Q: A tryptophan on a helix sits among the residues this antibody Fv faces on its target, a YciI family protein from Phyllobacteriaceae.

The target is: MRYAFLIHTDQSAMKSWQEEDMWECLHKADEYEAALKRSGHFILSHGLEWSSQATVLRKQSGKVVNTDGPFAETKEQLLGFLLIEARDREEAIALAAGLPMLDDSTVEVRAVEEFENEVPENVGEPAARPSSGGQTG

The starting Fv is: VH: EVQLVQSGAEVKKPGESLKISCKGSGYWGYQARIGWVRQMPGKGLEWMGIIYLVDSDTRYSPSFQGQVTISADKSITTAYLQWSSLKASDTAMYYCARNSLVDPDALYHWGQGTLVTVSS VL: DIVMTQTPLSSPVTLGQPASISCRSSQSLVDSEGDNLLYWLQQRPGQPPRLLIYEADLRASGVPDRFSGSGAGTDFTLKISRVEAEDVGVYYCMQTLQEPYTFGGGTKVEIK

Backbone model:
């Protein structure tokens, strides 16, 4: 089963951190990623630009409106993510507990919904909704 | 330690093309913005432009728009500064700089510089 | 363009004495989060620039505590509490609030 690890950081507080400590964290993250690759759990990882660089779109009165800056007004905001393969949620949480970013960030663990194409052609009998992953294995 | 390593000095004639490089370490591409700064002989610093490595978004100072091309190859963490036709007034030291990890608006890490000499 | 004005152009100083460099911007450097996007760089003779101070008053890693930045809005100061021989060079202020990023004209610090 696939799980997303969503890394949330207080990005305004990062400005008081030491540059060398941040590079050390990146080195540890690289070692952690290599371990995930060796054990077969790694699918992908990406850092995102700082939330201050984000563009937020929403519809207002039928029109798309763009705004700059973060969507959420929380202290910690999304800065990066991993996608991993794990047997179940317990293993995913155990893997996430090893992330070096936990010292300074919050990691949200969420299952990735597994589904087939749910919208068939408009023919007589509509297809059933895709089956959720969740059968015990 | 984090370092930017620039390509070596160049001696060129007016009208020739040139592409100089700025290579970072393996982690250098993480949330990287690479700026280029010109320093003419005996003069101060001038910001030429910047490239965001995440999506290759490139922005230029109006003084350099259309005069140079900034580009990058993310797979090798390298940024480039390129002229299609050099002028004698392009004689200068050129620095690349990368943002801080703790302040993306700060030019924290600097290359050693590339001296470009254009003799007319 | 935001114009950055540094004074003095040259600051000869006796070894061990303080130095003070002023930078004034043509408009406020405060961003939407309340931070001052003002930076101080040191360029020693024959070397690339080095970041000393970010966001007006935060010392970069490895910068000695004899360097301090202060100010807000349009008026900023870099102070060296006790000038050492290694502090000889040109100091630049820089803003990154608005493109194009702009530098002050530089202040040469030298030992007299």
């Amino acid at each position: 089963m696939r799980y997303a690890f969503l890394i949330h950081t207080d990005q305004s507080a990062m400005k008081s951190w030491q540059e060398e400590d941040m590079w050390e964290c990146l080195h540890k993250a690289d070692e952690y990623e290599a371990a995930l690759k060796r054990s077969g759990h790694f699918i992908l990882s990406h850092g995102l630009e700082w939330s201050s660089q984000a563009t937020v779109l929403r519809k207002q009165s039928g029109k798309v409106v763009n705004t700059d800056g973060p969507f959420a007004e929380t202290k910690e905001q999304l800065l990066g993510f991993l996608l991993i393969e794990a047997r179940d949620r317990e293993e995913a949480i155990a893997l996430a507990a090893g992330l070096p970013m936990l010292d300074d960030s919050t990691v949200e663990v969420r299952a990735v919904e597994e589904f087939e194409n749910e919208v068939p052609e408009n023919v007589g009998e509509p297809a059933a909704r895709p089956s959720s992953g969740g059968q015990t294995g | 330690e984090v370092q930017l390593v620039q390509s070596g000095a160049e001696v060129k004639k007016p009208g020739e093309s040139l592409k100089i490089s700025c290579k970072g370490s393996g982690y250098w591409g993480y949330q990287a913005r690479i700026g280029w700064v010109r320093q003419m002989p005996g003069k101060g610093l001038e910001w030429m432009g910047i490239i965001y490595l995440v999506d290759s978004d490139t922005r230029y100072s109006p003084s350099f728009q259309g005069q140079v091309t900034i580009s990058a190859d993310k797979s090798i963490t390298t940024a480039y500064l390129q002229w299609s036709s050099l002028k004698a007034s392009d004689t200068a030291m050129y620095y690349c700089a990368r943002n801080s990890l703790v302040d993306p608006d700060a030019l924290y890490h600097w290359g050693q510089g590339t001296l470009v000499t254009v003799s007319s | 363009d935001i114009v950055m004005t540094q004074t003095p152009l040259s600051s000869p100083v006796t070894l061990g004495q303080p130095a003070s460099i002023s930078c004034r911007s043509s408009q406020s450097l405060v961003d939407s989060e309340g931070d001052n996007l003002l930076y101080w760089l040191q360029q020693r003779p024959g070397q690339p620039p080095r970041l000393l101070i970010y966001e007006a008053d935060l010392r970069a890693s490895g910068v000695p505590d004899r360097f301090s930045g202060s100010g807000a809005g349009t008026d900023f100061t870099l102070k060296i509490s006790r000038v050492e021989a290694e502090d000889v060079g040109v100091y630049y202020c820089m803003q990154t609030l608005q493109e194009p990023y702009t530098f002050g004209g530089g202040t040469k610090v030298e030992i007299k």

How do they meet?

A: Every structure and outcome here comes from computation, not measurement. Numbering runs sequentially along each chain; H: and L: mark the heavy and light chains, and target residues have no prefix.

That tryptophan, W23, touches H:V2, H:Y27, H:R98, H:L101 and H:H109. Nearby, E19 hydrogen-bonds with CDR-H3. H:Q31 and H:P104 lie against W50 in a loop, while L:D35 and L:E55 form salt bridges with K15. This design is the initial baseline, replaced whenever a mutant scores above it.

Q: What does H:R98→T do?

A: It is predicted to impair binding severely. The long CDR-H3 arginine rests against W23, and threonine probably cannot reach the ring, though the mutant has no reliable pose to confirm this.

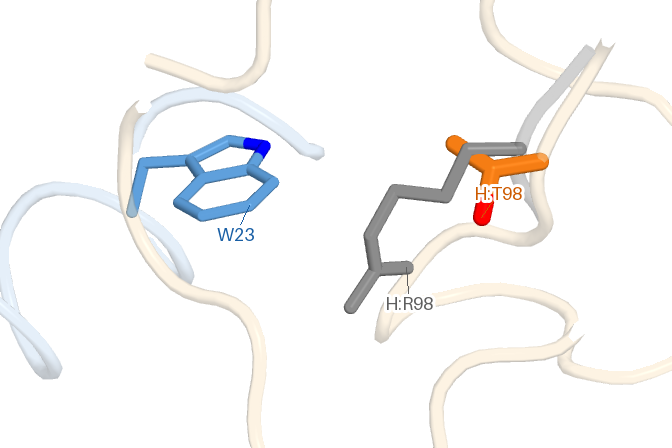
H:R98→T is overlaid on the baseline pose beside W23, with the old side chain gray, the new one orange and the target blue. Dashes in these pictures mark polar contacts in a single prediction; some don't hold up in repeat predictions, and the text doesn't count them.

Q: And H:P104→V/H:Y108→D?

A: This mutant scores far below the baseline, and its placement is uncertain. These CDR-H3 residues originally touch W50 and E19, respectively. Losing proline's rigidity or putting an acid near E19 could each be responsible.

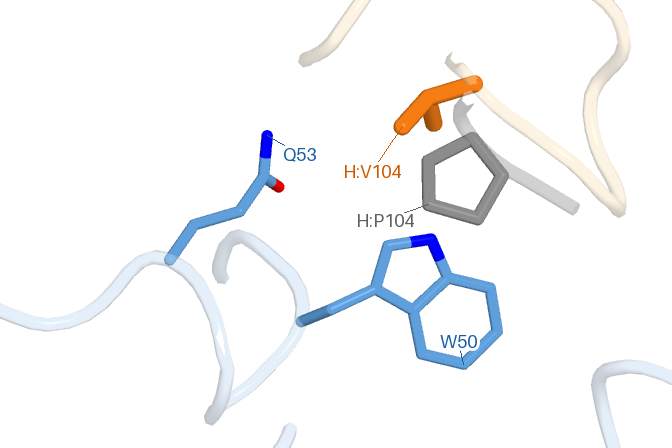
H:P104→V is shown with W50 and Q53.

Q: What about H:H109→V/L:E55→L?

A: Predicted binding is about unchanged, so the baseline stays. Valine gives up histidine's hydrogen bond to E19 and contact with W23. In CDR-L2, leucine still touches K15 but cannot form a salt bridge. The pose shifts, and the contacts do not explain why these losses are tolerated.

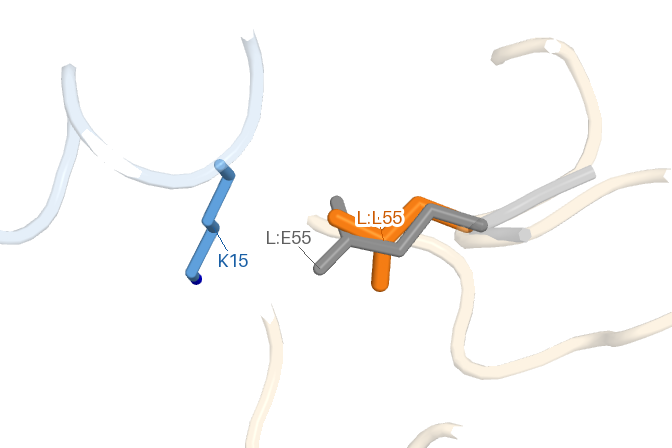
L:E55→L is shown beside K15.

Q: How does H:Y30→F/H:L101→P fare?

A: It scores level with the baseline and is not kept. In CDR-H1, phenylalanine touches L26 as tyrosine does. Proline, lacking an amide hydrogen, loses leucine's backbone hydrogen bond to E19, and also its reach to L26. New contacts from H:R33 and H:Y52 to Q53 may compensate.

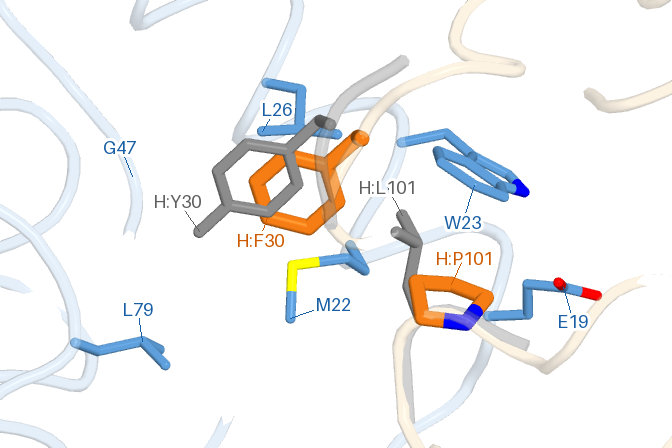
H:Y30→F/H:L101→P appears with E19, M22, W23 and L26.

Q: And H:Y30→V/L:Y54→M?

A: Expected affinity hardly moves, leaving the baseline in place. In a shifted pose, valine meets G47 and L48 instead of L26, and H:Y27 leaves H27 and D30. Methionine only grazes K15, without the framework tyrosine's hydrogen bond to its backbone.

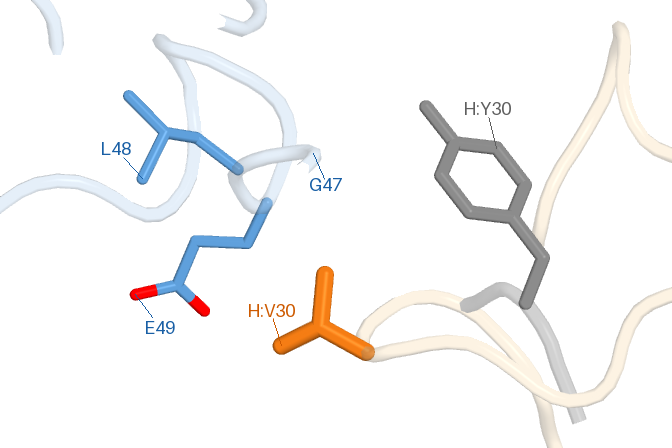
H:Y30→V is shown near G47, L48 and E49, with the old binder overlaid on the new pose.

Q: What happens with H:P104→W?

A: It is predicted to weaken binding sharply, and no dependable pose emerges. Proline fits against W50, so a bulky indole may crowd that spot or change the loop's shape.

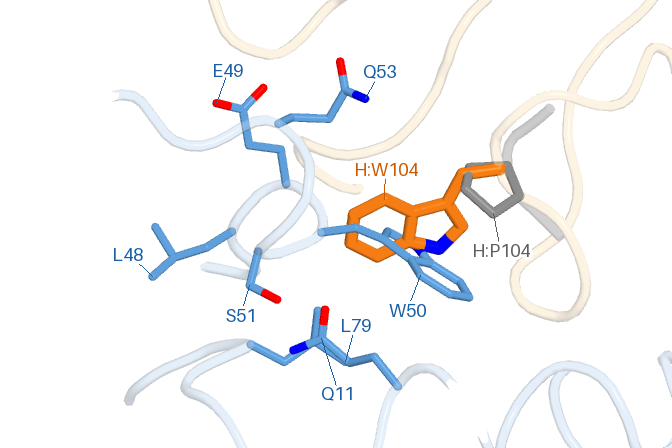
H:P104→W is overlaid on the baseline pose near E49, W50 and Q53.

Q: What about H:W28→L/H:Q31→I?

A: These CDR-H1 edits are expected to reduce affinity greatly. H:W28 has no consistent target contact, whereas H:Q31 touches W50 and hydrogen-bonds to the L48 backbone. Isoleucine's side chain cannot make that bond, but with paired edits and an unresolved pose, the cause is uncertain.

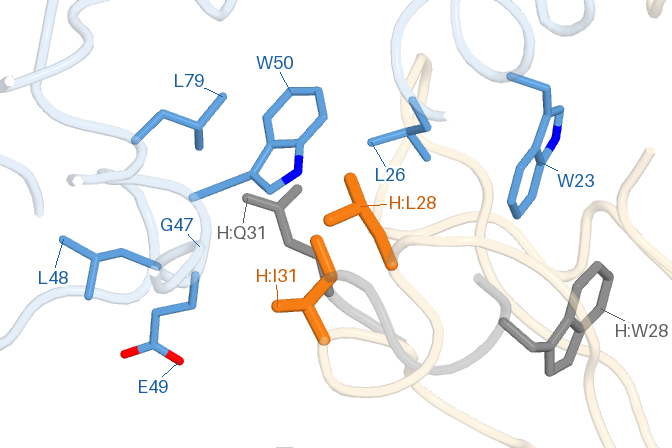
H:W28→L/H:Q31→I is overlaid on the baseline pose with W23, L26, L48 and W50.

Q: And H:Y108→E/L:E33→F?

A: The mutant roughly ties with the baseline, which stays. Glutamate puts a like charge beside E19, while phenylalanine brings a previously unengaged CDR-L1 position against S52 and P70. The pose shifts, with H:R33 gaining Q53 and H:L101 losing W23, so gains and losses may cancel.

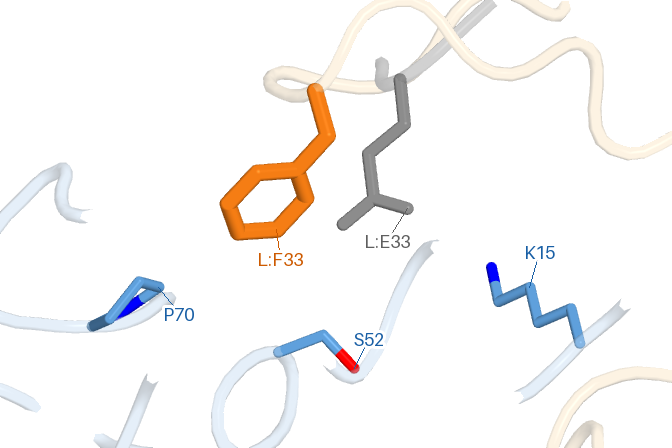
L:E33→F is shown with K15, S52 and P70.

Q: What does H:W28→R/H:Q31→N do?

A: It is predicted to diminish binding. Arginine adds salt bridges to the target's D30 and E33, but the shorter asparagine loses glutamine's hold on L48 and W50, and H:Y27 loses H27 and D30. The new charge pairs apparently do not cover those losses.

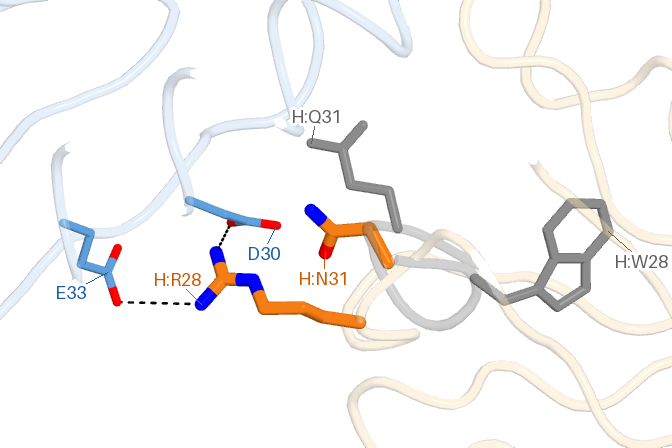
H:W28→R/H:Q31→N appears with D30 and E33, with the old binder overlaid on the new pose.

Q: How about H:Y108→V?

A: This edit is predicted to improve binding, and the mutant becomes the baseline. Tyrosine lies against E19, whereas valine only brushes it. H:R33 gains contact with Q53, while some packing elsewhere is lost, including H:V102 against W17. A smaller neutral residue may let CDR-H3 settle differently, but the contacts offer no clear explanation.

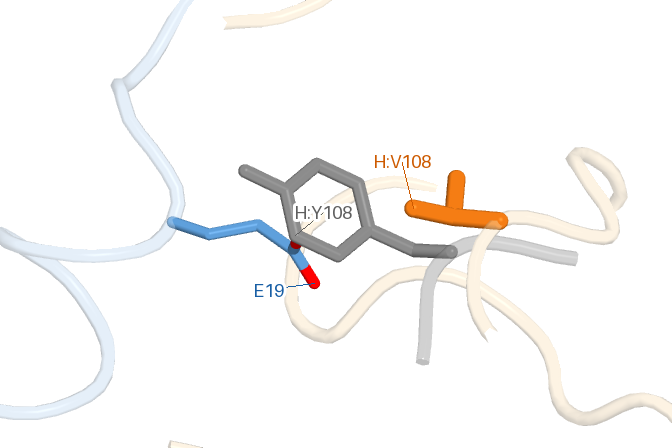
H:Y108→V is shown beside E19.

Q: And H:D103→S/H:V108→R?

A: It scores far below the new baseline, with no trustworthy pose. Serine removes a CDR-H3 acid that touches K15, and arginine adds bulk where valine skims E19. Either could hurt, even though arginine's charge looks complementary.

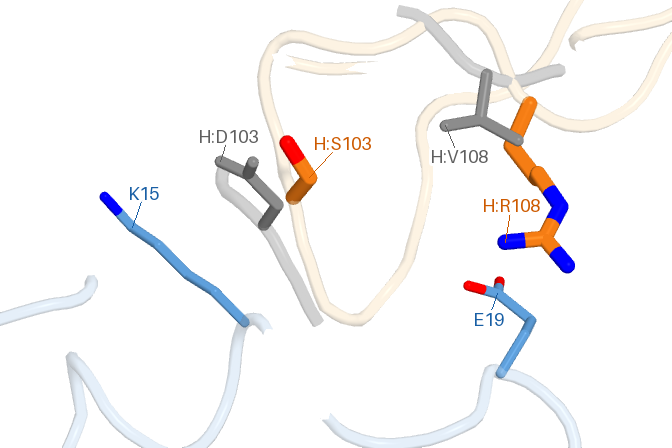
H:D103→S/H:V108→R is shown with K15 and E19.

Q: What about H:Q31→L/H:V102→D?

A: The pair is predicted to impair binding heavily, leaving the pose undetermined. Leucine cannot reproduce glutamine's hydrogen bond to L48. Aspartate puts a charge where valine touches acidic E19 and nonpolar M22. Both are plausible causes.

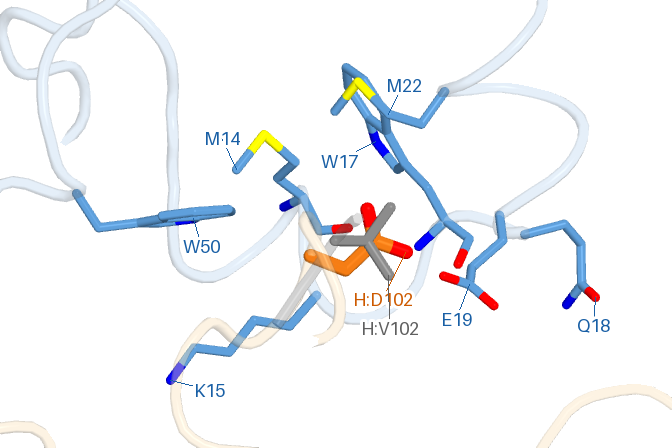
H:V102→D is overlaid on the baseline pose among M14, W17, E19 and M22.

Q: How does H:V102→W fare?

A: It is expected to reduce affinity steeply. The mutant cannot be placed with confidence, but valine's space beside E19 and M22 is probably too small for tryptophan.

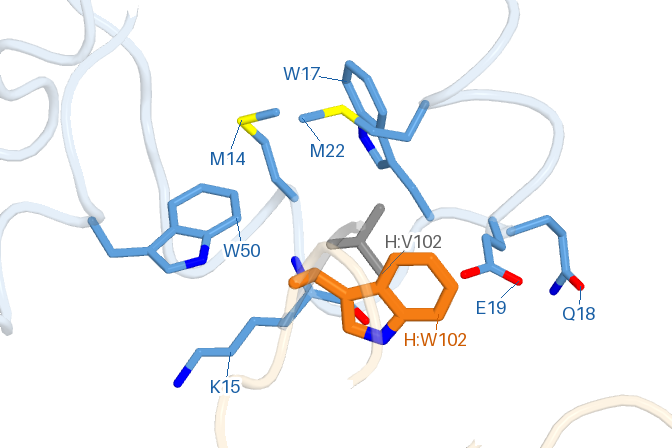
H:V102→W is shown among M14, W17, E19 and M22.

Q: And H:V102→I?

A: This is predicted to weaken binding, though less drastically. Isoleucine keeps valine's contacts and also reaches W17 and Q18, while H:V54 loses E49. Touching more residues need not mean fitting better, and even slight extra bulk may be unwelcome here.

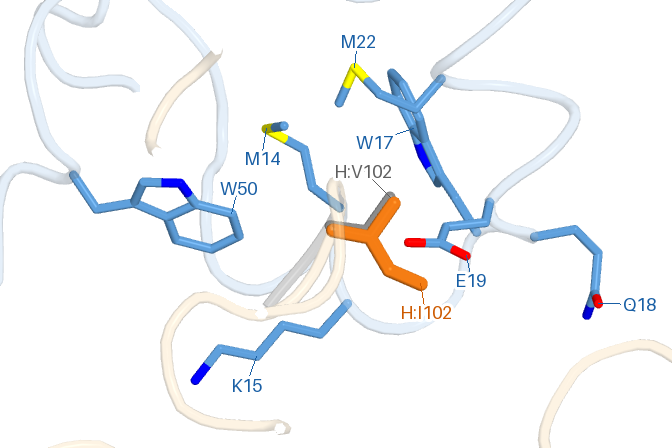
H:V102→I appears with W17, Q18, E19 and M22.

Q: What does L:Y54→H/L:E55→D do?

A: Together they are predicted to strengthen binding, and both join the baseline. Histidine rests against K15 in place of tyrosine's hydrogen bond to its backbone, and the shorter aspartate gives up the salt bridge. L:L58 now reaches K15 and S16, and H:V102 reaches M14. Smaller side chains may allow a closer approach, though neither edit can be credited alone.

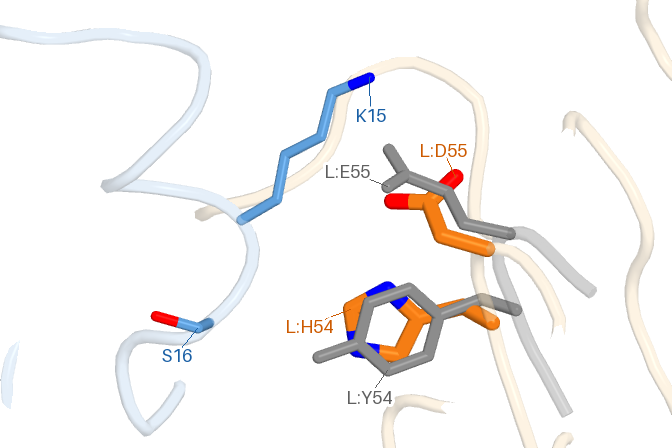
L:Y54→H/L:E55→D is shown with K15 and S16.

Q: Which design is best overall?

A: The one carrying H:Y108→V/L:Y54→H/L:E55→D. It scores far above the start, with moderate confidence in its modelled interface.

Its sequence is: VH: EVQLVQSGAEVKKPGESLKISCKGSGYWGYQARIGWVRQMPGKGLEWMGIIYLVDSDTRYSPSFQGQVTISADKSITTAYLQWSSLKASDTAMYYCARNSLVDPDALVHWGQGTLVTVSS VL: DIVMTQTPLSSPVTLGQPASISCRSSQSLVDSEGDNLLYWLQQRPGQPPRLLIHDADLRASGVPDRFSGSGAGTDFTLKISRVEAEDVGVYYCMQTLQEPYTFGGGTKVEIK

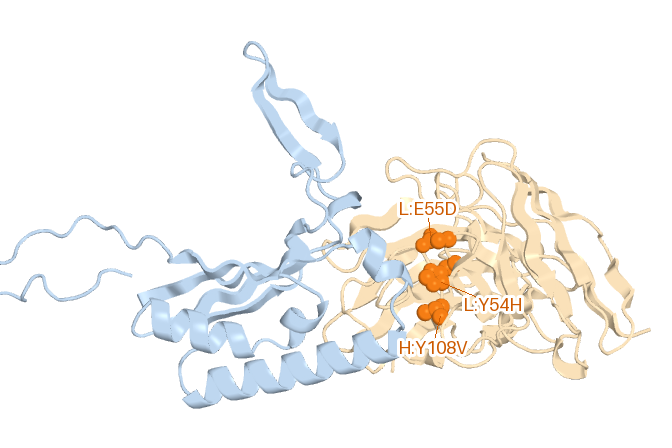
The final complex shows the target in pale blue, the binder in pale orange and the changed side chains as orange spheres.

Q: What does this target want from a binder?

A: The predictions favor aromatic and aliphatic side chains along the M22, W23 and L26 surface, supplied by H:Y27, H:Y30 and H:L101, with a compact valine at H:102. Near W50 they favor proline at H:104 and glutamine at H:31, which reaches the L48 backbone, although that glutamine is never edited alone. They prefer arginine to threonine at H:98 and valine to tyrosine at H:108.

In the best model, H:L101 and H:H109 hydrogen-bond to E19, though paired edits tolerate losing either bond. Around K15, the predictions favor the shorter L:H54 and L:D55 together, with L:D35 supplying the salt bridge. They argue against extra bulk at H:102 or H:104, and against trading the established CDR-H1 hydrogen bonds for new charge pairs.